Student: The target is a bacterial pyridoxine/pyridoxamine 5'-phosphate oxidase.

Target sequence: MQLLEQALARFAEVYGRAAEAADVVDHTACTLATCSASGWPQVRTVLLKGYDERGFAFYTNRHSRKGQALAENPRAAVCFHWAPLAEQVVIEGVVTPVAEAEADAYWAGRPRESQIGGWASHQSRGLESREVLEQRVAEYAARFPDGEAVPRPPHWSGYRLAPVRIEFWRARPGRLHERDVYEHTAEGWCHRLLNP

Starting nanobody, numbered sequentially along the chain: QVQLVESGGGLVQAGGSLRLSCAASGFTGNIATRWWYRQAPGKEREWVAAILFYRDLPWYADSVKGRFTISRDNAKNTVYLQMNSLKPEDTAVYYCNVEQRERGEPLQSYWGQGTQVTVSA

The predicted pose of the binder on its target:
Amino acid sequence: MQLLEQALARFAEVYGRAAEAADVVDHTACTLATCSASGWPQVRTVLLKGYDERGFAFYTNRHSRKGQALAENPRAAVCFHWAPLAEQVVIEGVVTPVAEAEADAYWAGRPRESQIGGWASHQSRGLESREVLEQRVAEYAARFPDGEAVPRPPHWSGYRLAPVRIEFWRARPGRLHERDVYEHTAEGWCHRLLNP
Amino acid sequence: QVQLVESGGGLVQAGGSLRLSCAASGFTGNIATRWWYRQAPGKEREWVAAILFYRDLPWYADSVKGRFTISRDNAKNTVYLQMNSLKPEDTAVYYCNVEQRERGEPLQSYWGQGTQVTVSA
């Protein structure tokens, strides 16, 4: 556990620098890789919404392609690439759902427009036109009038990637890039360097 | 040499219960994750329950949540799957899986031979 705490502290340091970098548009953005039961890989951008010793949290529609892939195979990876910093963090692990109360608390803090969008969007499913989506938004906005709490849809929830491997990459002159790996092994958490 | 042995399968009426065991031997050191999978006739193998070694954190597939409970006994190097309120749809061969990584090596996956669970209507 001590080496996992060290890895999280290193993540916090680089993540914090990314948050302050003027030319990093969204430091929370990362690529999430999932793999269906058949072994077919899929990727997409998700936004990191929090992290601690339990893992790395993001929220999504459970009926989306990524939600379906995670239901079939909870193994996943995320890659943060902050090009202006010339740094990358790759995290491999197992995804678990967040507790319902945790998802409710996170949902309650979201802007109302985002809450209505969460109800109206059938993420990853076919959409006949933008007008159909706009109509659903209007219907749900009417269903949840101003001044009423918008409940969390059952299909909208959070996931937490519990890490088993965290790799830090930093560019250096002469292609002698720094690579540090923290991984859980039979000996517990270990740290080692990799050749560039 | 590493070995995983499942036991506790059998025939049970719908609504009944079974407890599966998976004894692991020959493993040295920590095991990263212990899994239960199942495979029904003509279907793909699917995960059912898991427990992460460095945390006491179980999780379950939606189809069994609230009915199945995974637990472990570290002294016996054994994981259990308590299956309650069984349905005919739970009929499958149940497999134990262990994931472990030696330092500097790729993650390795080990499988047991499986135990049959049959739930009659």
């Amino acid at each position: 556990m001590q080496l996992l705490e060290q890895a999280l502290a290193r993540f916090a340091e680089v993540y914090g620098r990314a948050a302050e970098a003027a030319d990093v548009v969204d430091h929370t953005a990362c690529t999430l890789a999932t793999c269906s039961a058949s072994g077919w890989p899929q990727v997409r951008t998700v936004l990191l919404k929090g992290y601690d010793e339990r893992g790395f949290a993001f929220y999504t529609n459970r009926h989306s392609r990524k939600g379906q892939a995670l239901a079939e195979n909870p193994r996943a990876a995320v890659c943060f690439h902050w090009a202006p910093l010339a740094e990358q963090v790759v995290i491999e692990g197992v995804v678990t759902p967040v507790a319902e109360a945790e998802a409710d608390a996170y949902w309650a803090g979201r802007p109302r427009e985002s809450q209505i969008g969460g109800w109206a969007s059938h993420q990853s499913r076919g959409l006949e036109s933008r007008e159909v989506l706009e109509q659903r938004v209007a219907e749900y906005a009417a269903r949840f009038p101003d001044g009423e709490a918008v409940p969390r849809p059952p299909h909208w929830s959070g996931y937490r990637l519990a890490p088993v491997r965290i790799e830090f990459w930093r560019a250096r002159p002469g292609r002698l890039h720094e690579r540090d790996v923290y991984e859980h092994t039979a000996e517990g958490w270990c740290h080692r360097l990799l050749n560039p | 040499q590493v070995q995983l042995v499942e036991s506790g399968g059998g025939l049970v009426q719908a609504g009944g219960s079974l407890r599966l065991s998976c004894a692991a031997s020959g493993f040295t050191g920590n095991i990263a994750t212990r899994w239960w999978y199942r495979q029904a006739p003509g279907k793909e193998r699917e995960w059912v329950a898991a427990i992460l070694f460095y945390r006491d954190l179980p999780w379950y597939a939606d189809s069994v949540k609230g009915r199945f409970t995974i637990s472990r006994d570290n002294a016996k190097n054994t994981v259990y799957l308590q299956m309650n309120s069984l349905k005919p749809e739970d009929t499958a061969v149940y497999y134990c899986n262990v994931e472990q990584r030696e330092r500097g090596e790729p993650l390795q996956s080990y499988w047991g031979q499986g135990t049959q669970v049959t739930v009659s209507a």

Tutor: All structures and binding outcomes here are computed predictions, not measurements.

Student: The first candidate is Q100R, in CDR3, where the glutamine rests against the target's A186. What happens?

Tutor: The predicted effect is positive, so this becomes the baseline. R100 only grazes A186, while the binder's R103 trades a hydrogen bond to the backbone of target H191 for a salt bridge with target E187. Extra positive charge may suit this acidic neighborhood.

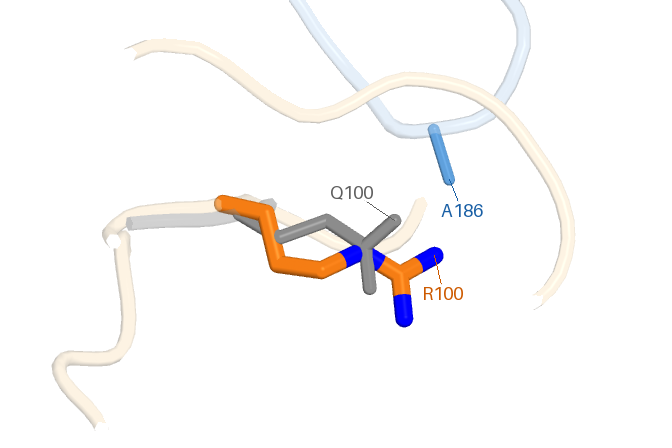
Q100R beside target A186, with the old side chain gray, the new one orange and target residues blue. Throughout, dashed lines are the polar contacts of just the one model drawn; the text goes by what most predictions agree on, which may be fewer bonds.

Student: The binder's E99, also in CDR3, forms a salt bridge with target R75. What about E99D?

Tutor: Predicted binding is stronger, and D99 is carried forward. The bridge survives on a shorter side chain, which may hold it with less flexibility. Contacts shift elsewhere too: binder T33, Y37 and E44 gain packing, while binder W35, W47 and Y54 each lose a contact.

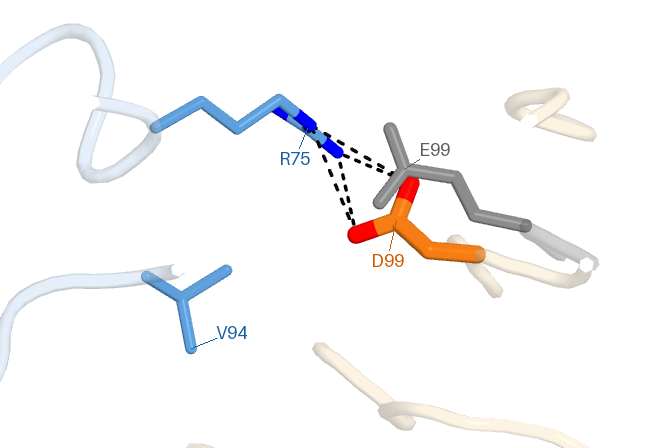
E99D with target R75 and V94.

Student: In CDR2, Y54 packs against the target's L4 and W189 and hydrogen-bonds to its backbone at P163. How does Y54V fare?

Tutor: Its predicted effect is negative. Valine loses those contacts and just brushes target M1. Binder R55 gains a salt bridge with target E53, but that apparently cannot replace the ring's reach and the hydroxyl's bond.

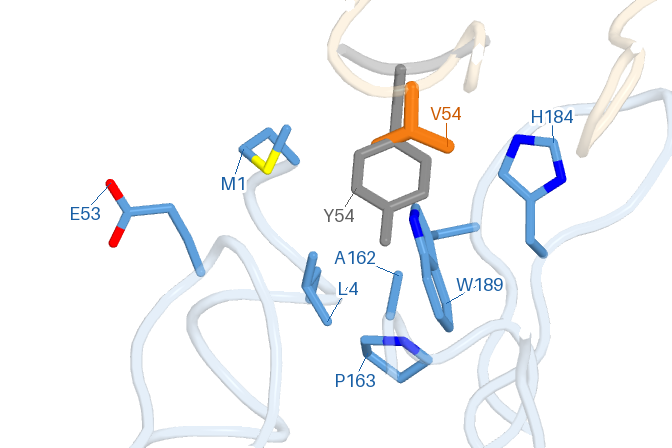
Y54V with target M1, L4, E53, A162, P163, H184 and W189.

Student: Next is R101Y, in CDR3. The arginine salt-bridges target E183, packs against E183 and T185, and hydrogen-bonds to the target backbone at V164 and H184. Its own backbone bonds to target A186, and it sits near the like charge of target R165.

Tutor: Predicted binding is far weaker, and the model cannot place the nanobody with confidence. There are no reliable new contacts to read, but tyrosine lacks arginine's charge and multiple hydrogen-bond donors, which probably anchor this loop.

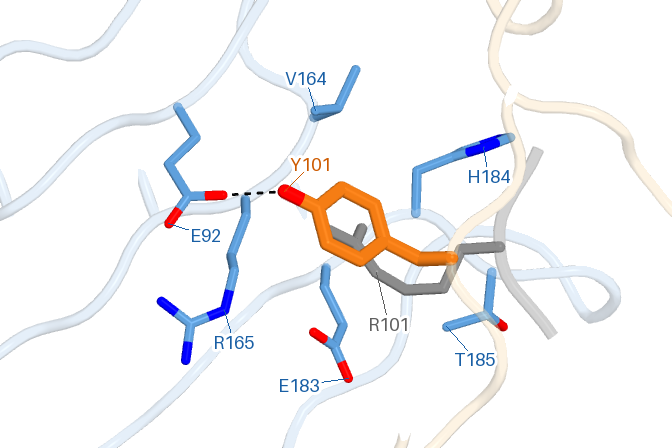
R101Y with target E92, V164, R165, E183, H184 and T185.

Student: And N97L? That CDR3 asparagine hydrogen-bonds to target R75.

Tutor: The predicted effect is negative. Leucine hardly reaches R75 and has no side-chain oxygen to accept its hydrogen bond. The packing shifts that came with E99D also reverse. R75 seems to prefer a polar partner here.

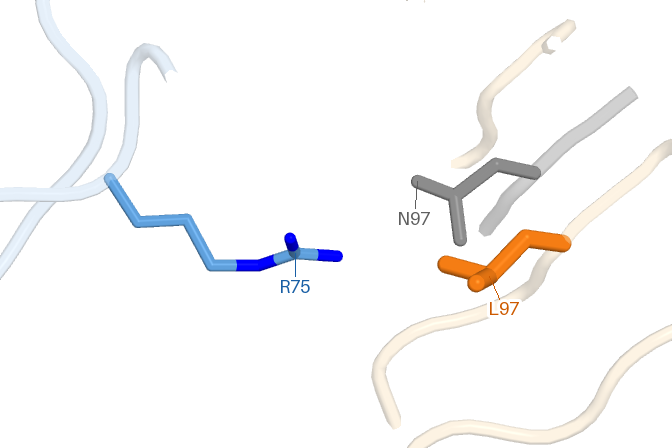
N97L with target R75.

Student: What about R101G, at the arginine that bridges target E183 and bonds to the target backbone?

Tutor: This gives much weaker predicted binding. Glycine keeps only the backbone-to-backbone bond with target A186, and binder R103 loses its packing on target C190. Since both a ring and no side chain fare badly, arginine's particular network probably matters more than bulk.

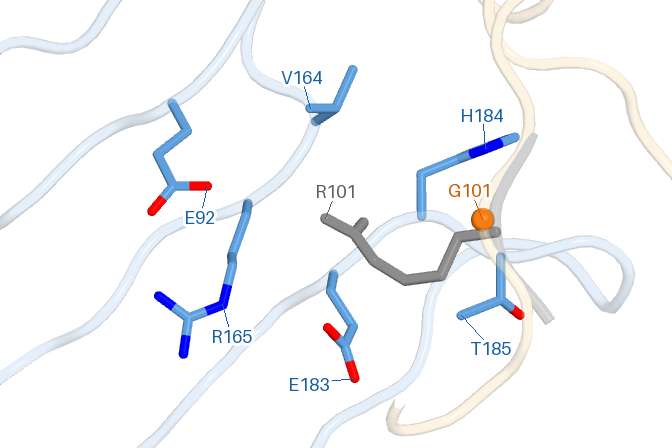
R101G with target E92, V164, R165, E183, H184 and T185.

Student: In CDR1, A32 packs against target H184. What does A32K do?

Tutor: The predicted effect is strongly negative, and no dependable binding arrangement emerges. Any explanation is tentative, but burying a charged amine against this surface could be costly.

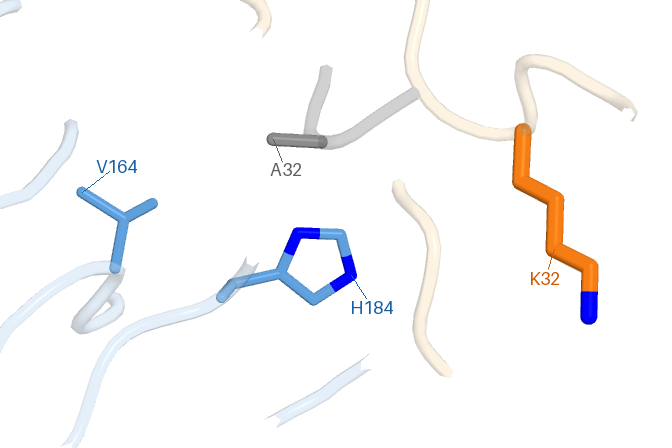
A32K laid onto the earlier design's pose, with target V164 and H184.

Student: The next substitution is D99Q, replacing the aspartate paired with target R75.

Tutor: Predicted binding is far weaker, and the nanobody's placement becomes uncertain. Glutamine is about the size of the original glutamate but neutral. Both acids form the bridge, so the negative charge is probably what this position needs most.

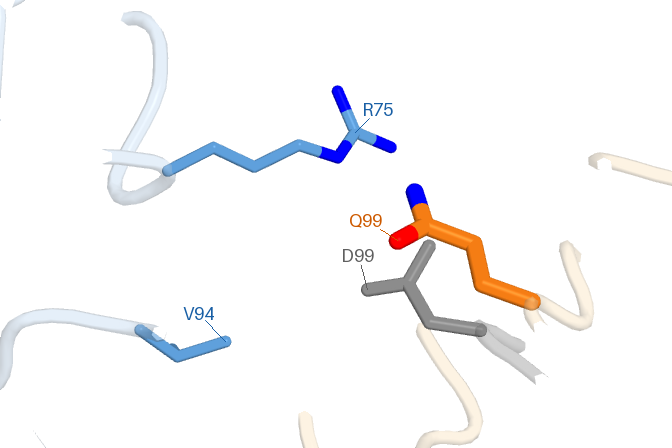
D99Q with target R75 and V94.

Student: How about A32L, at the alanine that lies against target H184?

Tutor: Here predicted binding is stronger, and L32 joins the baseline. Leucine keeps H184 and also reaches target V164. Binder W35, W47 and Y54 regain their lost contacts, while T33, Y37 and E44 give up their extra packing. There seems to be room for a larger nonpolar group, which suggests lysine's trouble is its charge.

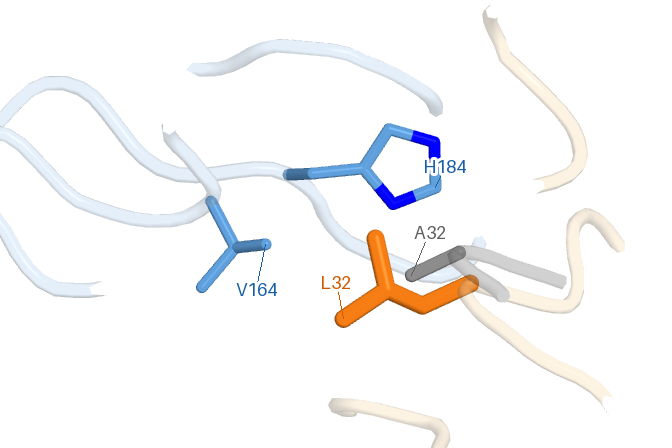
A32L with target V164 and H184.

Student: L57, in CDR2, makes only glancing contact with target T96. What is the outcome of L57E?

Tutor: The predicted effect is negative. Glutamate finds no lasting partner, and among several shifts, binder Y54 loses its packing on target W189 and binder W35 its packing on target R75. An unpaired charge may unsettle the neighbors, though the contacts establish no cause.

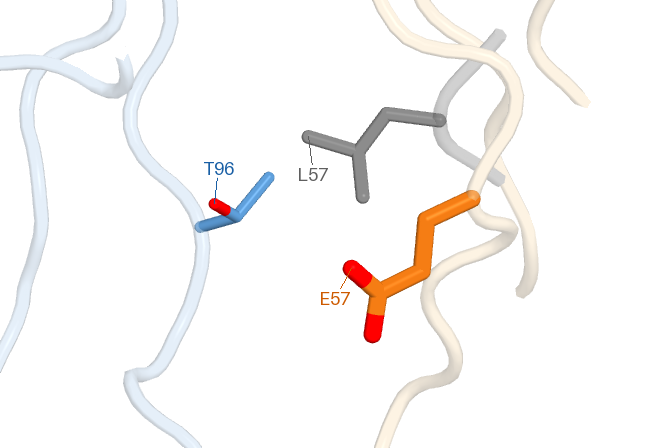
L57E with target T96.

Student: And E102L, in CDR3, where the glutamate skims the target's T185 and A186?

Tutor: Predicted binding is essentially unchanged, so the baseline keeps E102. Leucine skims the same residues, and binder R100 settles against A186. With such different side chains performing alike, this position probably contributes little directly.

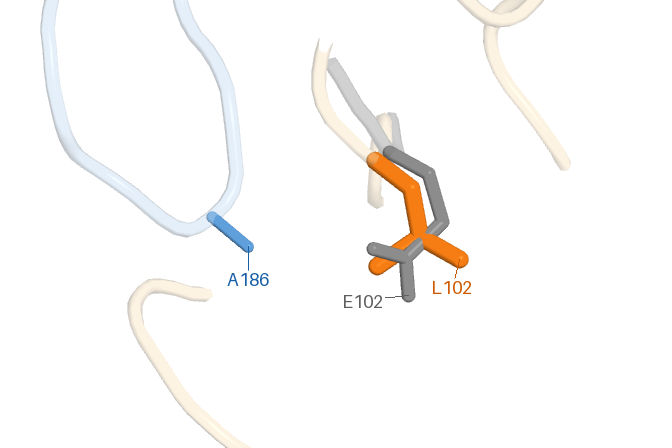
E102L with target A186.

Student: S109, later in CDR3, has no consistent contact with the target. What does S109L bring?

Tutor: It brings weaker predicted binding. Leucine makes only marginal contact with target R75, and binder W59 loses its packing on target P74. Added bulk near R75 might disturb the fit, but the contacts do not explain this well.

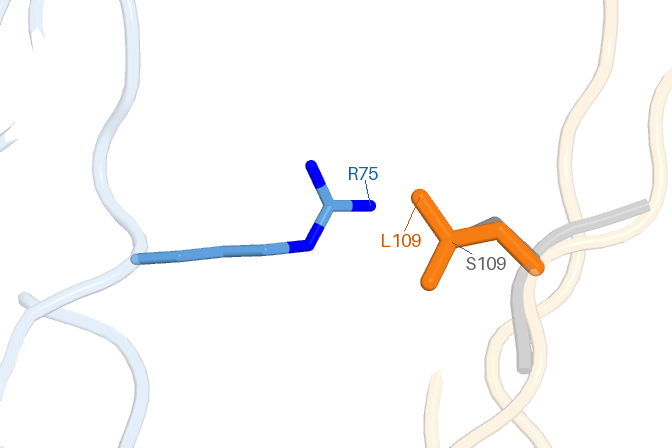
S109L with target R75.

Student: Now L32S, replacing the leucine that packs against target V164 and H184.

Tutor: The predicted effect is negative. Serine hydrogen-bonds to H184 but loses the packing, and the surrounding contacts revert to their pattern before A32L. Nonpolar coverage here appears to be worth more than that hydrogen bond.

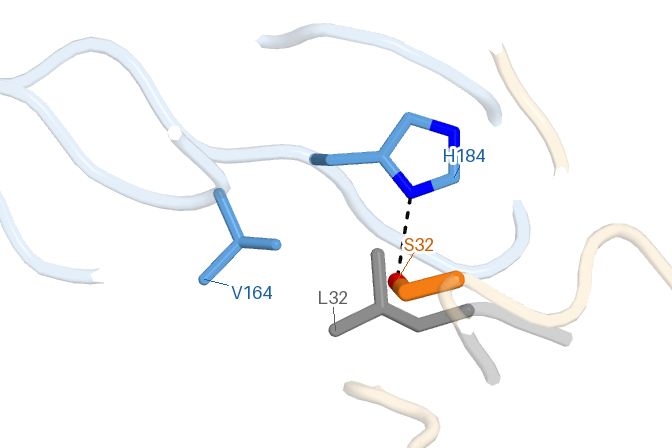
L32S with target V164 and H184.

Student: In CDR1, W35 packs against the target's P74 and R75. What follows from W35D?

Tutor: Predicted binding is much weaker. Aspartate does form a salt bridge with R75, but the ring's packing disappears, as does binder W47's hydrogen bond to the backbone of target A71. R75 already has binder D99 as a partner, so a second acid probably adds less than the broad aromatic surface provides.

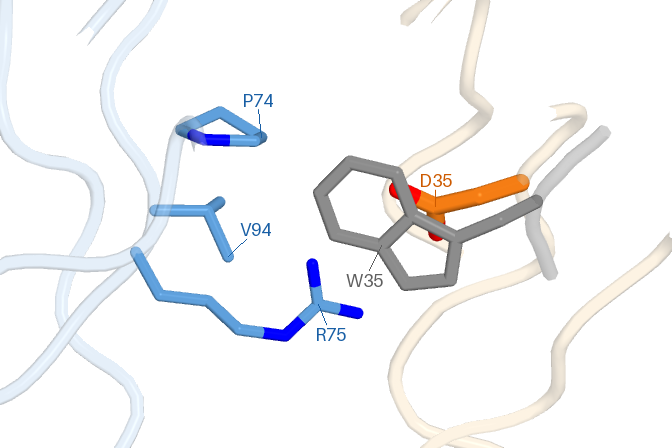
W35D with target P74, R75 and V94.

Student: What about R100K, where the arginine lightly touches target A186?

Tutor: The predicted effect is neutral, and R100 stays. Lysine packs against A186 without a clear advantage. That fits the idea that positive charge helps here, whichever residue carries it.

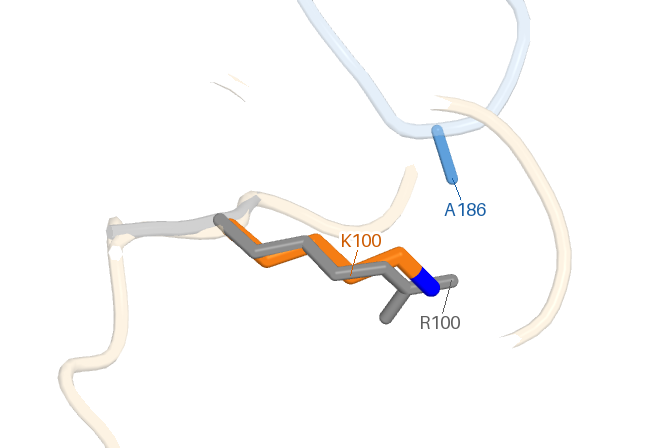
R100K with target A186.

Student: Which design comes out best overall?

Tutor: The one carrying Q100R+E99D+A32L. Its predicted binding is far stronger than the starting nanobody's, and its interface is modelled with confidence.

Final sequence: QVQLVESGGGLVQAGGSLRLSCAASGFTGNILTRWWYRQAPGKEREWVAAILFYRDLPWYADSVKGRFTISRDNAKNTVYLQMNSLKPEDTAVYYCNVDRRERGEPLQSYWGQGTQVTVSA

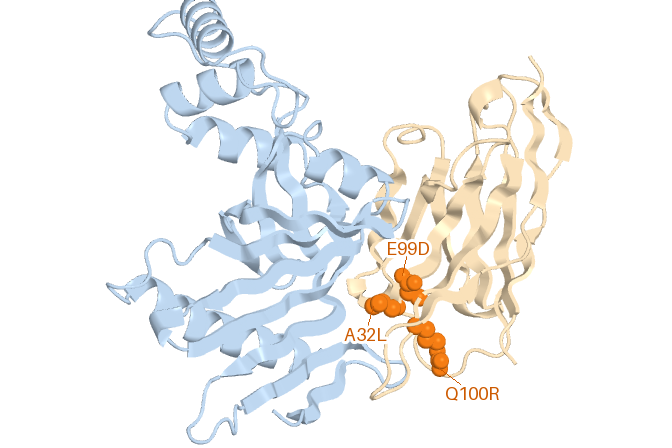
The whole final complex, with the target pale blue, the binder pale orange and side chains that differ from the start as orange spheres.

Student: So what does this target want from a binder?

Tutor: The predictions favor two charged anchors supported by packing. Target R75 wants an acid at binder position 99, preferably aspartate, with a polar asparagine at 97 and tryptophan at 35 covering R75 and P74. Target E183 and the nearby backbone want arginine at binder position 101.

Around these, leucine at binder position 32 suits target V164 and H184, and tyrosine at 54 reaches target L4, H184 and W189. Arginine or lysine serves at binder position 100, while 102 accepts glutamate or leucine. Binder N30, Y37, W47, R55, W59, D62 and R103 also make modelled contacts, but no candidate tests them.

The predictions disfavor removing either anchor's charge, replacing the aromatics at binder positions 35 and 54 with small residues, and placing lysine or serine at 32, glutamate at 57 or leucine at 97 or 109. A new salt bridge or hydrogen bond is not expected to help here when it comes at the cost of good packing.